Fitting an antibody to a TusE/DsrC/DsvC family sulfur relay protein

A surface that mixes aromatic rings with both kinds of charge poses a chemical problem: a binder must cover the rings without leaving charged groups stripped of water and unpaired. The target, a TusE/DsrC/DsvC family sulfur relay protein from Pseudomonadota, offers such a site across its helices and loops. All structures and binding effects here are computed rather than measured.

The target sequence is: MSEARATADTLLIEGTEYRLDQGGYLLDSSCWTKGFAEAMAVKESLQLNPEHWQLIEFARNHYFRYDDTPAMRVLVKWTRKQFGNENGNSRYLYRLFPEGPGKQLSLLAGLPKPVSCI

The starting antibody Fv is: VH: EVQLVESGGDLVKPGGSLKLSCAASGFTFSSYAMSWVRQTPDKRLEWVATIYRREGFVYYPDTVKGRFTISRDNAKNTLYLQMSSLKSEDTAMYYCTRADKKGGALTGAMDYWGQGTSVTVSS VL: NIMMTQSPSSLAVSAGEKVTMNCKSSQSLLFGDDGKNYLAWYQQKPGQSPKLLIYWASNRYSGVPDRFTGSGSGTDFTLTISSVQTEDLAVYYCHQGFYEPPWTFGGGTKLEIK

Predicted complex (target, then binder):
């Protein structure tokens, strides 16, 4: 038998149940909605701005293409392209995601826990 | 050489359960996303489940969600599909497939398919 | 959900003739970040499993003969067989693997050789 991730918590948003693992990450990334991201932003004490939404979309697209969450280097490179050279750095990403860009981005984007990266 | 060999297909009654297996060889199994695709008697192909490299990250279409569970055992190089609450619409040839990738990126295609295992759901 | 429509549903040609078959998606399969169209073509010969012919709309998979050419972008895609051989008798399926599930197949085009 394989070791499937178990439901440790749920979020109920407008009649839709979202199952979370022990770390609070969404179990089924294909069930993700903007409403889920907004609810997670409240739990993370974040106010989502357009840059947050663009990074969320990027992270989701990256995950489904590479079967992996984006590493910090990938986030920095993409941010530089999208938001300009002044913002293409980890300091900018930590301003958007104070508790850790990899962690918080995956929570908001409904992706799995990042593998041992920054 | 890549090989995918499915087994476990059978005749079952509606409401029944069945577990399919796929033995993989010739590649690093743990490095690939894997899927099940079925072909119904009218020859239409339908994606039914995908599991990414990390166990527990699985995806299903609405037609089987809640009834089917994909899983993998990387130590045994084996992919599984647990089917329950089977319906006549689930009658199909079930194929084990490997996700194609180029430069680390999934192309969205399935580059290797097993021979299939036949599931018939009938009274 | 992205719907995939193939046409024609069947056709018959003589060996050596050129064959064109079409696949249309209900949404664009072109991903702007990488410039790739997430469209694949499969060949299924009688009694066999599907085999991958084309990925990313126009890239031939390893071992696929040069007579198979994929083209198109966005929502309209074409598989062309430049000089059909008797062994090309098969059903051809298009498939979208656009980044997020669900992933869907076209209904197939059956190619017969007369």

Numbering runs sequentially along each chain. Antibody residues are marked heavy or light, and residues without a chain label belong to the target. Each step modifies the parent, the best design so far.

In the first step, light D34→K is predicted to leave the parent the better binder. The CDR-L1 aspartate forms a salt bridge with R65, and lysine would put like charges together, a probable cause of the loss. The variant has no reliably modelled pose.

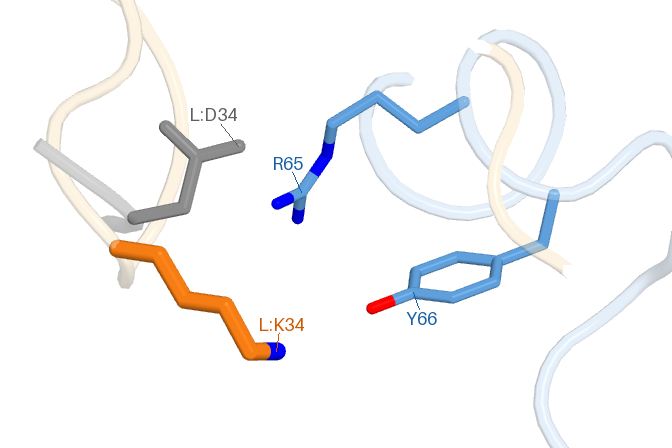
Light D34→K beside target R65 and Y66, overlaid on the parent's pose, with the old side chain gray, the new one orange and target residues blue. Throughout, dashed lines are the polar contacts of just the one model drawn; only those that persist from model to model count as bonds in the text.

With heavy Y59→F, the antibody is expected to bind better. This CDR-H2 tyrosine packs against D28, S29, S30, Y63 and F64 and hydrogen-bonds to S29 and Y63. Phenylalanine gives up those bonds but stays against S29, S30 and F64, suggesting that the ring matters more than the hydroxyl. Other contacts shift too: light D33 gains a hydrogen bond to W78, while heavy K65 loses its salt bridge with D28. This variant becomes the parent.

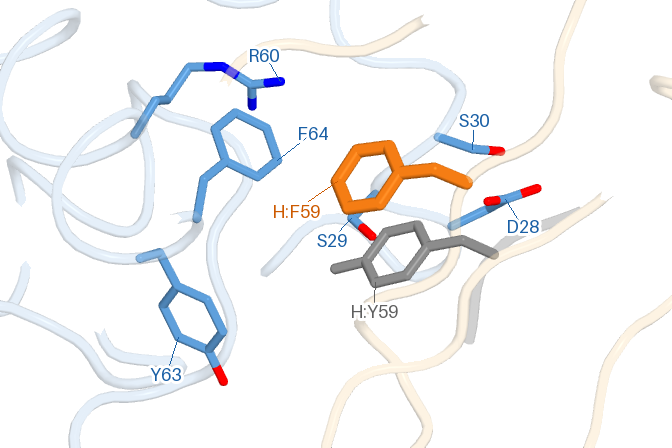
Heavy Y59→F with target D28, S29, S30, R60, Y63 and F64.

For heavy R54→K, G104→S and L106→A with light P101→I, the predicted outcome is a loss of affinity. In the parent, heavy R54 hydrogen-bonds to the K113 backbone, heavy G104 grazes Y66, heavy L106 lies against R65 and light P101 against F64. Without a dependable pose for the variant, the cause remains open.

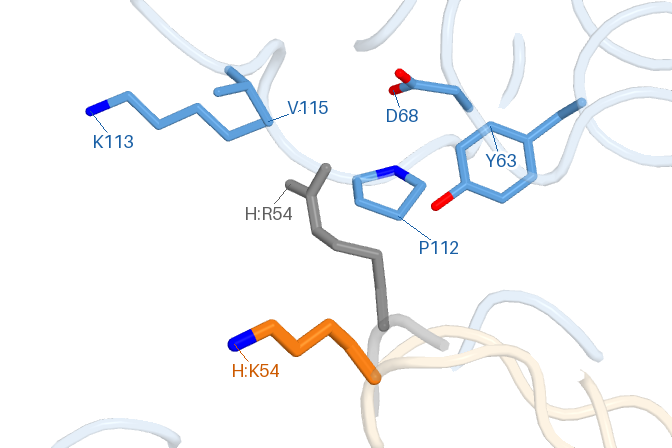
Heavy R54→K, overlaid on the parent's pose, with target Y63, D68, P112, K113 and V115.

Judged against the parent, heavy R53→H confers greatly diminished predicted binding. The CDR-H2 arginine holds D67 through hydrogen bonds and a salt bridge. Histidine, shorter and mostly neutral, probably cannot do the same, though no trustworthy pose is available to show this.

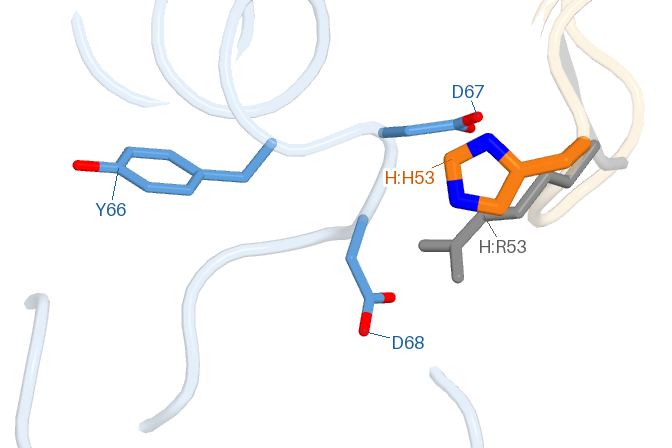
Heavy R53→H, overlaid on the parent's pose, with target Y66, D67 and D68.

Heavy G104→W gives a variant predicted to roughly match the parent. Like glycine, tryptophan at this CDR-H3 position only brushes R65 and Y66. The large ring apparently finds no surface to bury, and the parent is kept.

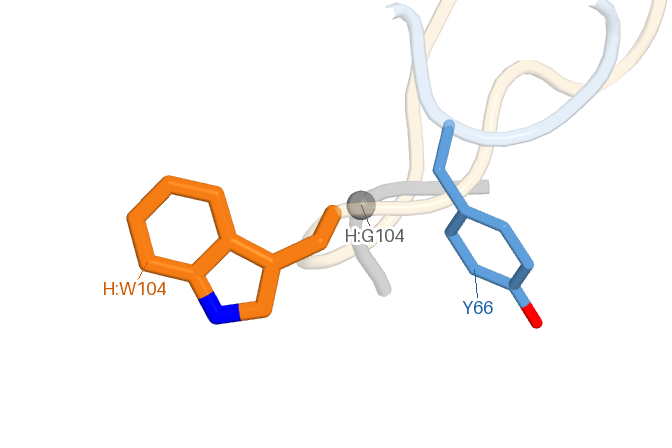
Heavy G104→W near target Y66.

With light Y99→P, the antibody is expected to bind far better. The CDR-L3 tyrosine rests on N61 and F64, whereas proline rests on R65, and the bond from light D33 to W78 disappears. These contacts hardly explain so large a gain. Proline restricts the backbone and may steady the loop in a useful shape. The substitution is carried forward.

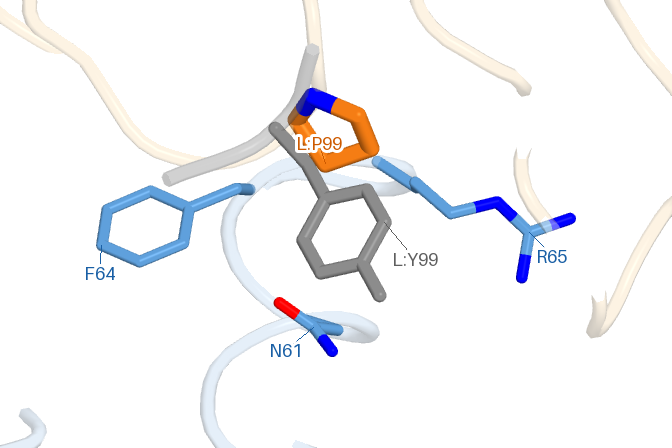
Light Y99→P with target N61, F64 and R65.

For heavy G56→N, D100→Q, G104→N and L106→Y together, the predicted outcome is a gain of affinity. Heavy Y106 keeps the main-chain hydrogen bond to R65, but its side chain now packs on and hydrogen-bonds to D67. Heavy N104 settles against Y66, and the heavy Y60 backbone gains a bond to S30. Heavy N56 remains marginal, and heavy Q100 makes no lasting contact. The added polar contacts plausibly help, but no single substitution can take the credit. All four enter the parent.

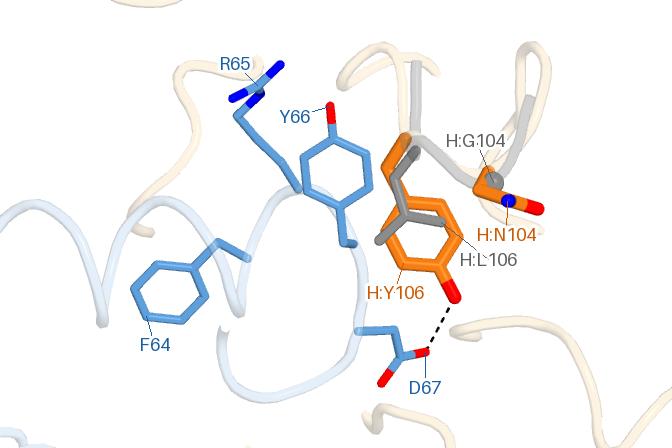
Heavy L106→Y and G104→N with target F64, R65, Y66 and D67.

Combining heavy A33→Y, F59→H and A105→M with light D33→I confers much weaker predicted binding. Heavy M105 reaches R65 as well as Y66, light I33 packs on F58 and W78, and heavy Y33 barely meets the target. However, heavy H59 loses its packing on S30, and the bonds from heavy Y60 to S30 and heavy Y106 to D67 vanish. The new packing seems not to repay these losses.

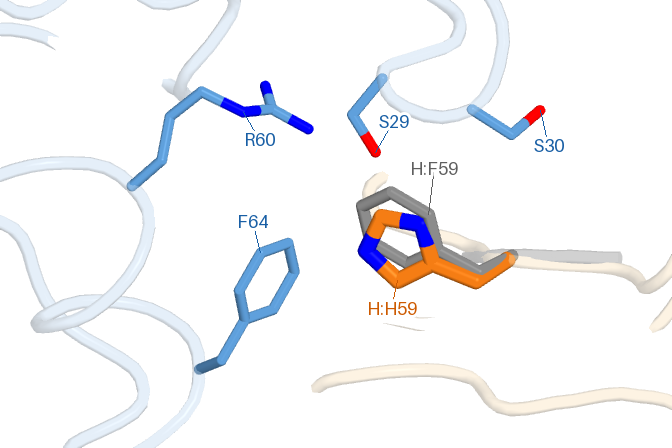
Heavy F59→H with target S29, S30, R60 and F64.

Heavy R53→Q is predicted to leave the parent ahead. Glutamine still packs on and hydrogen-bonds to D67, but it cannot form the salt bridge. Together with the histidine result, this suggests that the position needs positive charge as well as a hydrogen-bond donor.

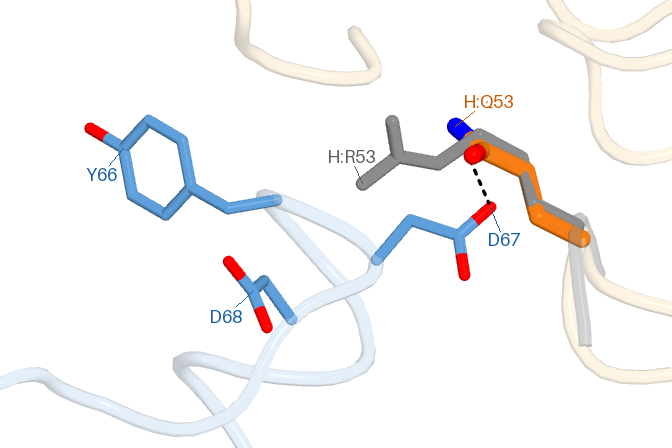
Heavy R53→Q with target Y66, D67 and D68.

With light P101→N, the antibody is expected to bind far worse. The CDR-L3 proline sits against F64, while asparagine makes no stable contact, and heavy Y60 loses its bond to S30. A compact nonpolar ring probably suits the aromatic surface and shapes the loop as well.

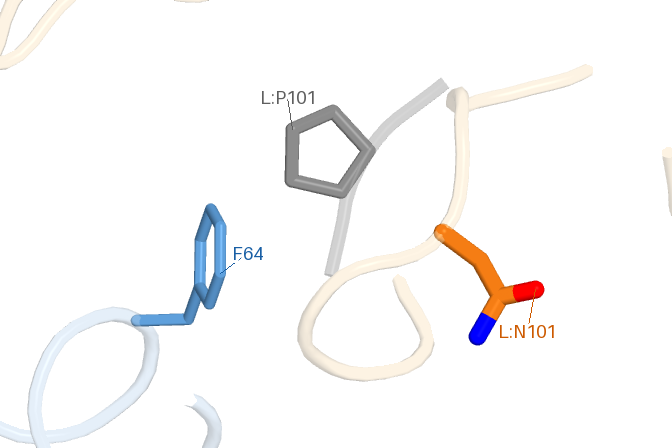
Light P101→N near target F64.

For heavy F57→I, the predicted outcome is a large loss of affinity. This CDR-H2 phenylalanine spans S29, Y63, F64, L111 and P112, whereas isoleucine reaches only Y63 and P112. Heavy Y52 gains contacts, but apparently too little to compensate. Both side chains are hydrophobic, so the breadth of the flat ring is the likely advantage.

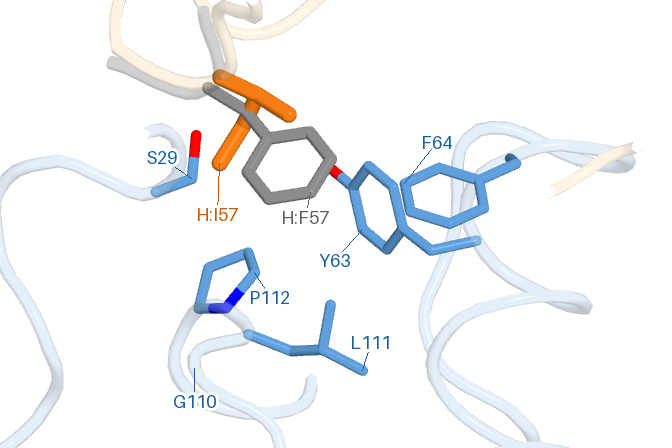
Heavy F57→I with target S29, Y63, F64, G110, L111 and P112.

Heavy A33→H, F57→H and Y106→W with light D33→Q confer sharply diminished predicted binding. The set puts a smaller, polar ring at heavy 57, removes the hydroxyl that heavy Y106 offers D67, and alters two peripheral residues. Either ring change could be costly, but the pose is too uncertain to say.

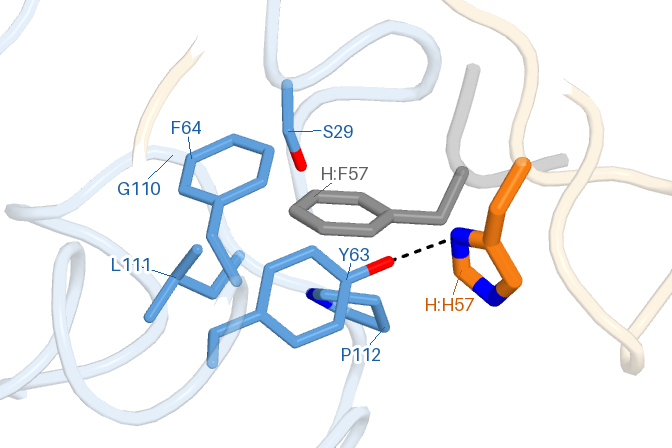
Heavy F57→H, overlaid on the parent's pose, with target S29, Y63, F64, G110, L111 and P112.

Light D33→N is predicted to leave the parent the stronger binder. The CDR-L1 aspartate only skirts F58, R65 and W78, and asparagine loses even the touch on R65. Such faint contacts explain little, although longer-range attraction between the carboxylate and R65 may contribute.

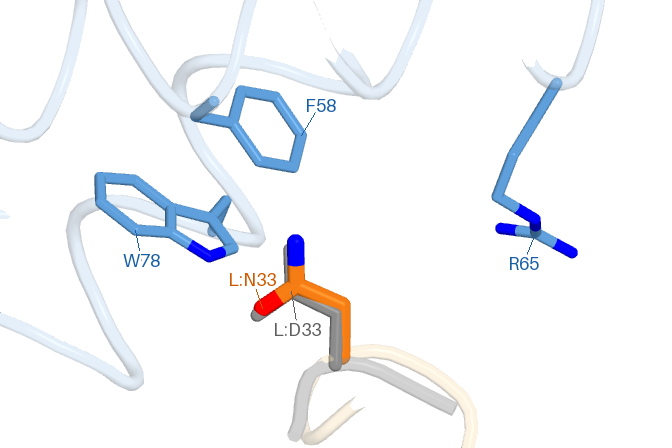
Light D33→N with target F58, R65 and W78.

With heavy R54→N, N104→D and Y106→D and light D34→S, the antibody is expected to bind much more weakly. Heavy N54 loses the bond to the K113 backbone, and light S34 loses the salt bridge with R65. Heavy D104 still packs on Y66, but heavy D106 no longer engages D67, which its charge would tend to repel. These effects cannot be separated.

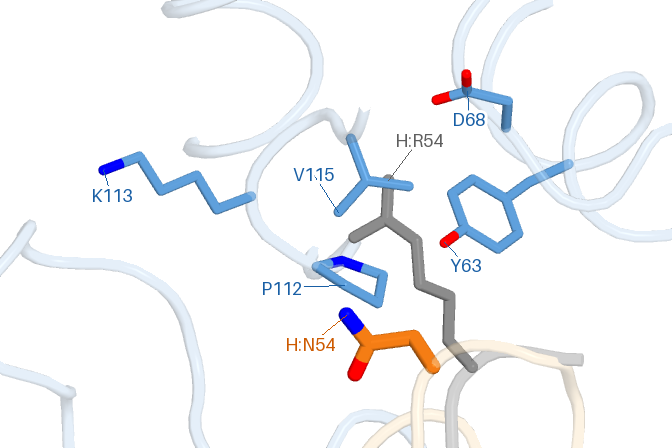
Heavy R54→N with target Y63, D68, P112, K113 and V115.

For heavy V58→P, the predicted outcome is a steep drop in affinity. The backbone of this CDR-H2 valine hydrogen-bonds to S29. Proline, which lacks an amide hydrogen, loses that bond, while heavy F57 leaves F64 and heavy Y60 releases S30. The substitution probably distorts the whole segment.

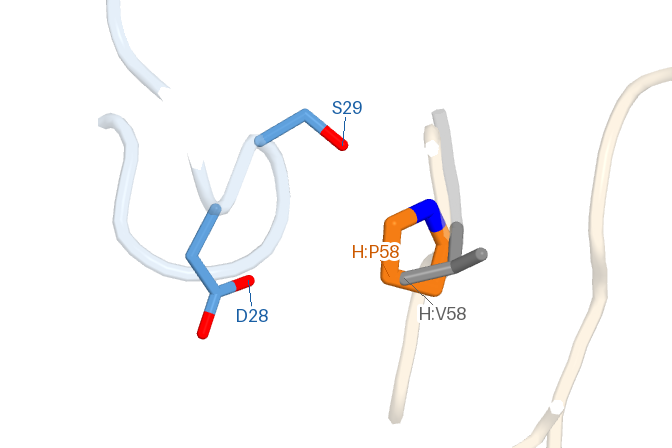
Heavy V58→P with target D28 and S29.

Against the parent, heavy F59→S confers diminished predicted binding. Serine hardly reaches S30 and F64, where phenylalanine packs against both and against S29. With the tyrosine and histidine variants, this points to a preference for a large nonpolar ring.

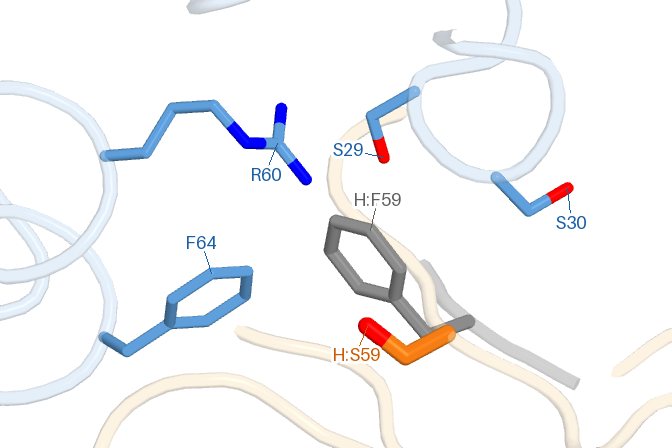
Heavy F59→S with target S29, S30, R60 and F64.

Heavy N56→S and Y106→F with light D34→L and E100→D are predicted to fall far short of the parent. Heavy S56 gains backbone bonds to S29, but heavy F106 cannot hydrogen-bond to D67. Light L34 forfeits the salt bridge with R65, and the shorter light D100 loses both the bridge with R60 and its packing on F64. The lost polar pairings are a likely cause, though none is tested alone here.

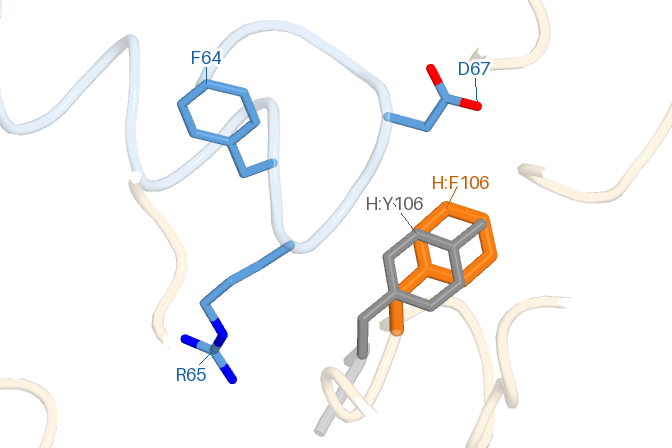
Heavy Y106→F with target F64, R65 and D67.

The best design overall carries heavy G56→N, Y59→F, D100→Q, G104→N and L106→Y with light Y99→P. It is predicted to bind far better than the starting antibody, and its interface is modelled with confidence.

Its sequence is: VH: EVQLVESGGDLVKPGGSLKLSCAASGFTFSSYAMSWVRQTPDKRLEWVATIYRRENFVFYPDTVKGRFTISRDNAKNTLYLQMSSLKSEDTAMYYCTRAQKKGNAYTGAMDYWGQGTSVTVSS VL: NIMMTQSPSSLAVSAGEKVTMNCKSSQSLLFGDDGKNYLAWYQQKPGQSPKLLIYWASNRYSGVPDRFTGSGSGTDFTLTISSVQTEDLAVYYCHQGFPEPPWTFGGGTKLEIK

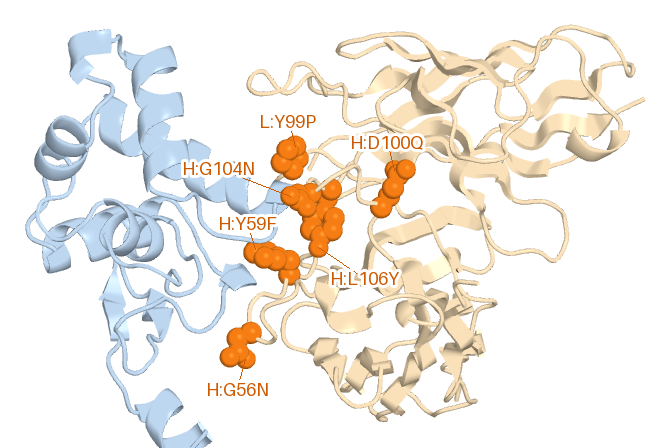
The final complex, with the target pale blue, the antibody pale orange and side chains that differ from the start as orange spheres.

For this target, the predictions favor nonpolar rings around F64: phenylalanine at heavy 57 and 59, and proline at light 101. They also favor proline at light 99, beside N61 and R65. Around this center they favor complementary charges, with arginine at heavy 53 for D67, aspartate at light 34 for R65, and aspartate at nearby light 33. Glutamate at light 100 for R60, arginine at heavy 54 for the K113 backbone and tyrosine at heavy 106 for D67 fit the same polar pattern, but are tested only in combinations.

The predictions weigh against neutralizing or reversing those charges, replacing the central rings with smaller or more polar groups, and placing proline at heavy 58, whose backbone bonds to S29. Bulk alone, as at heavy 104, brings no expected gain.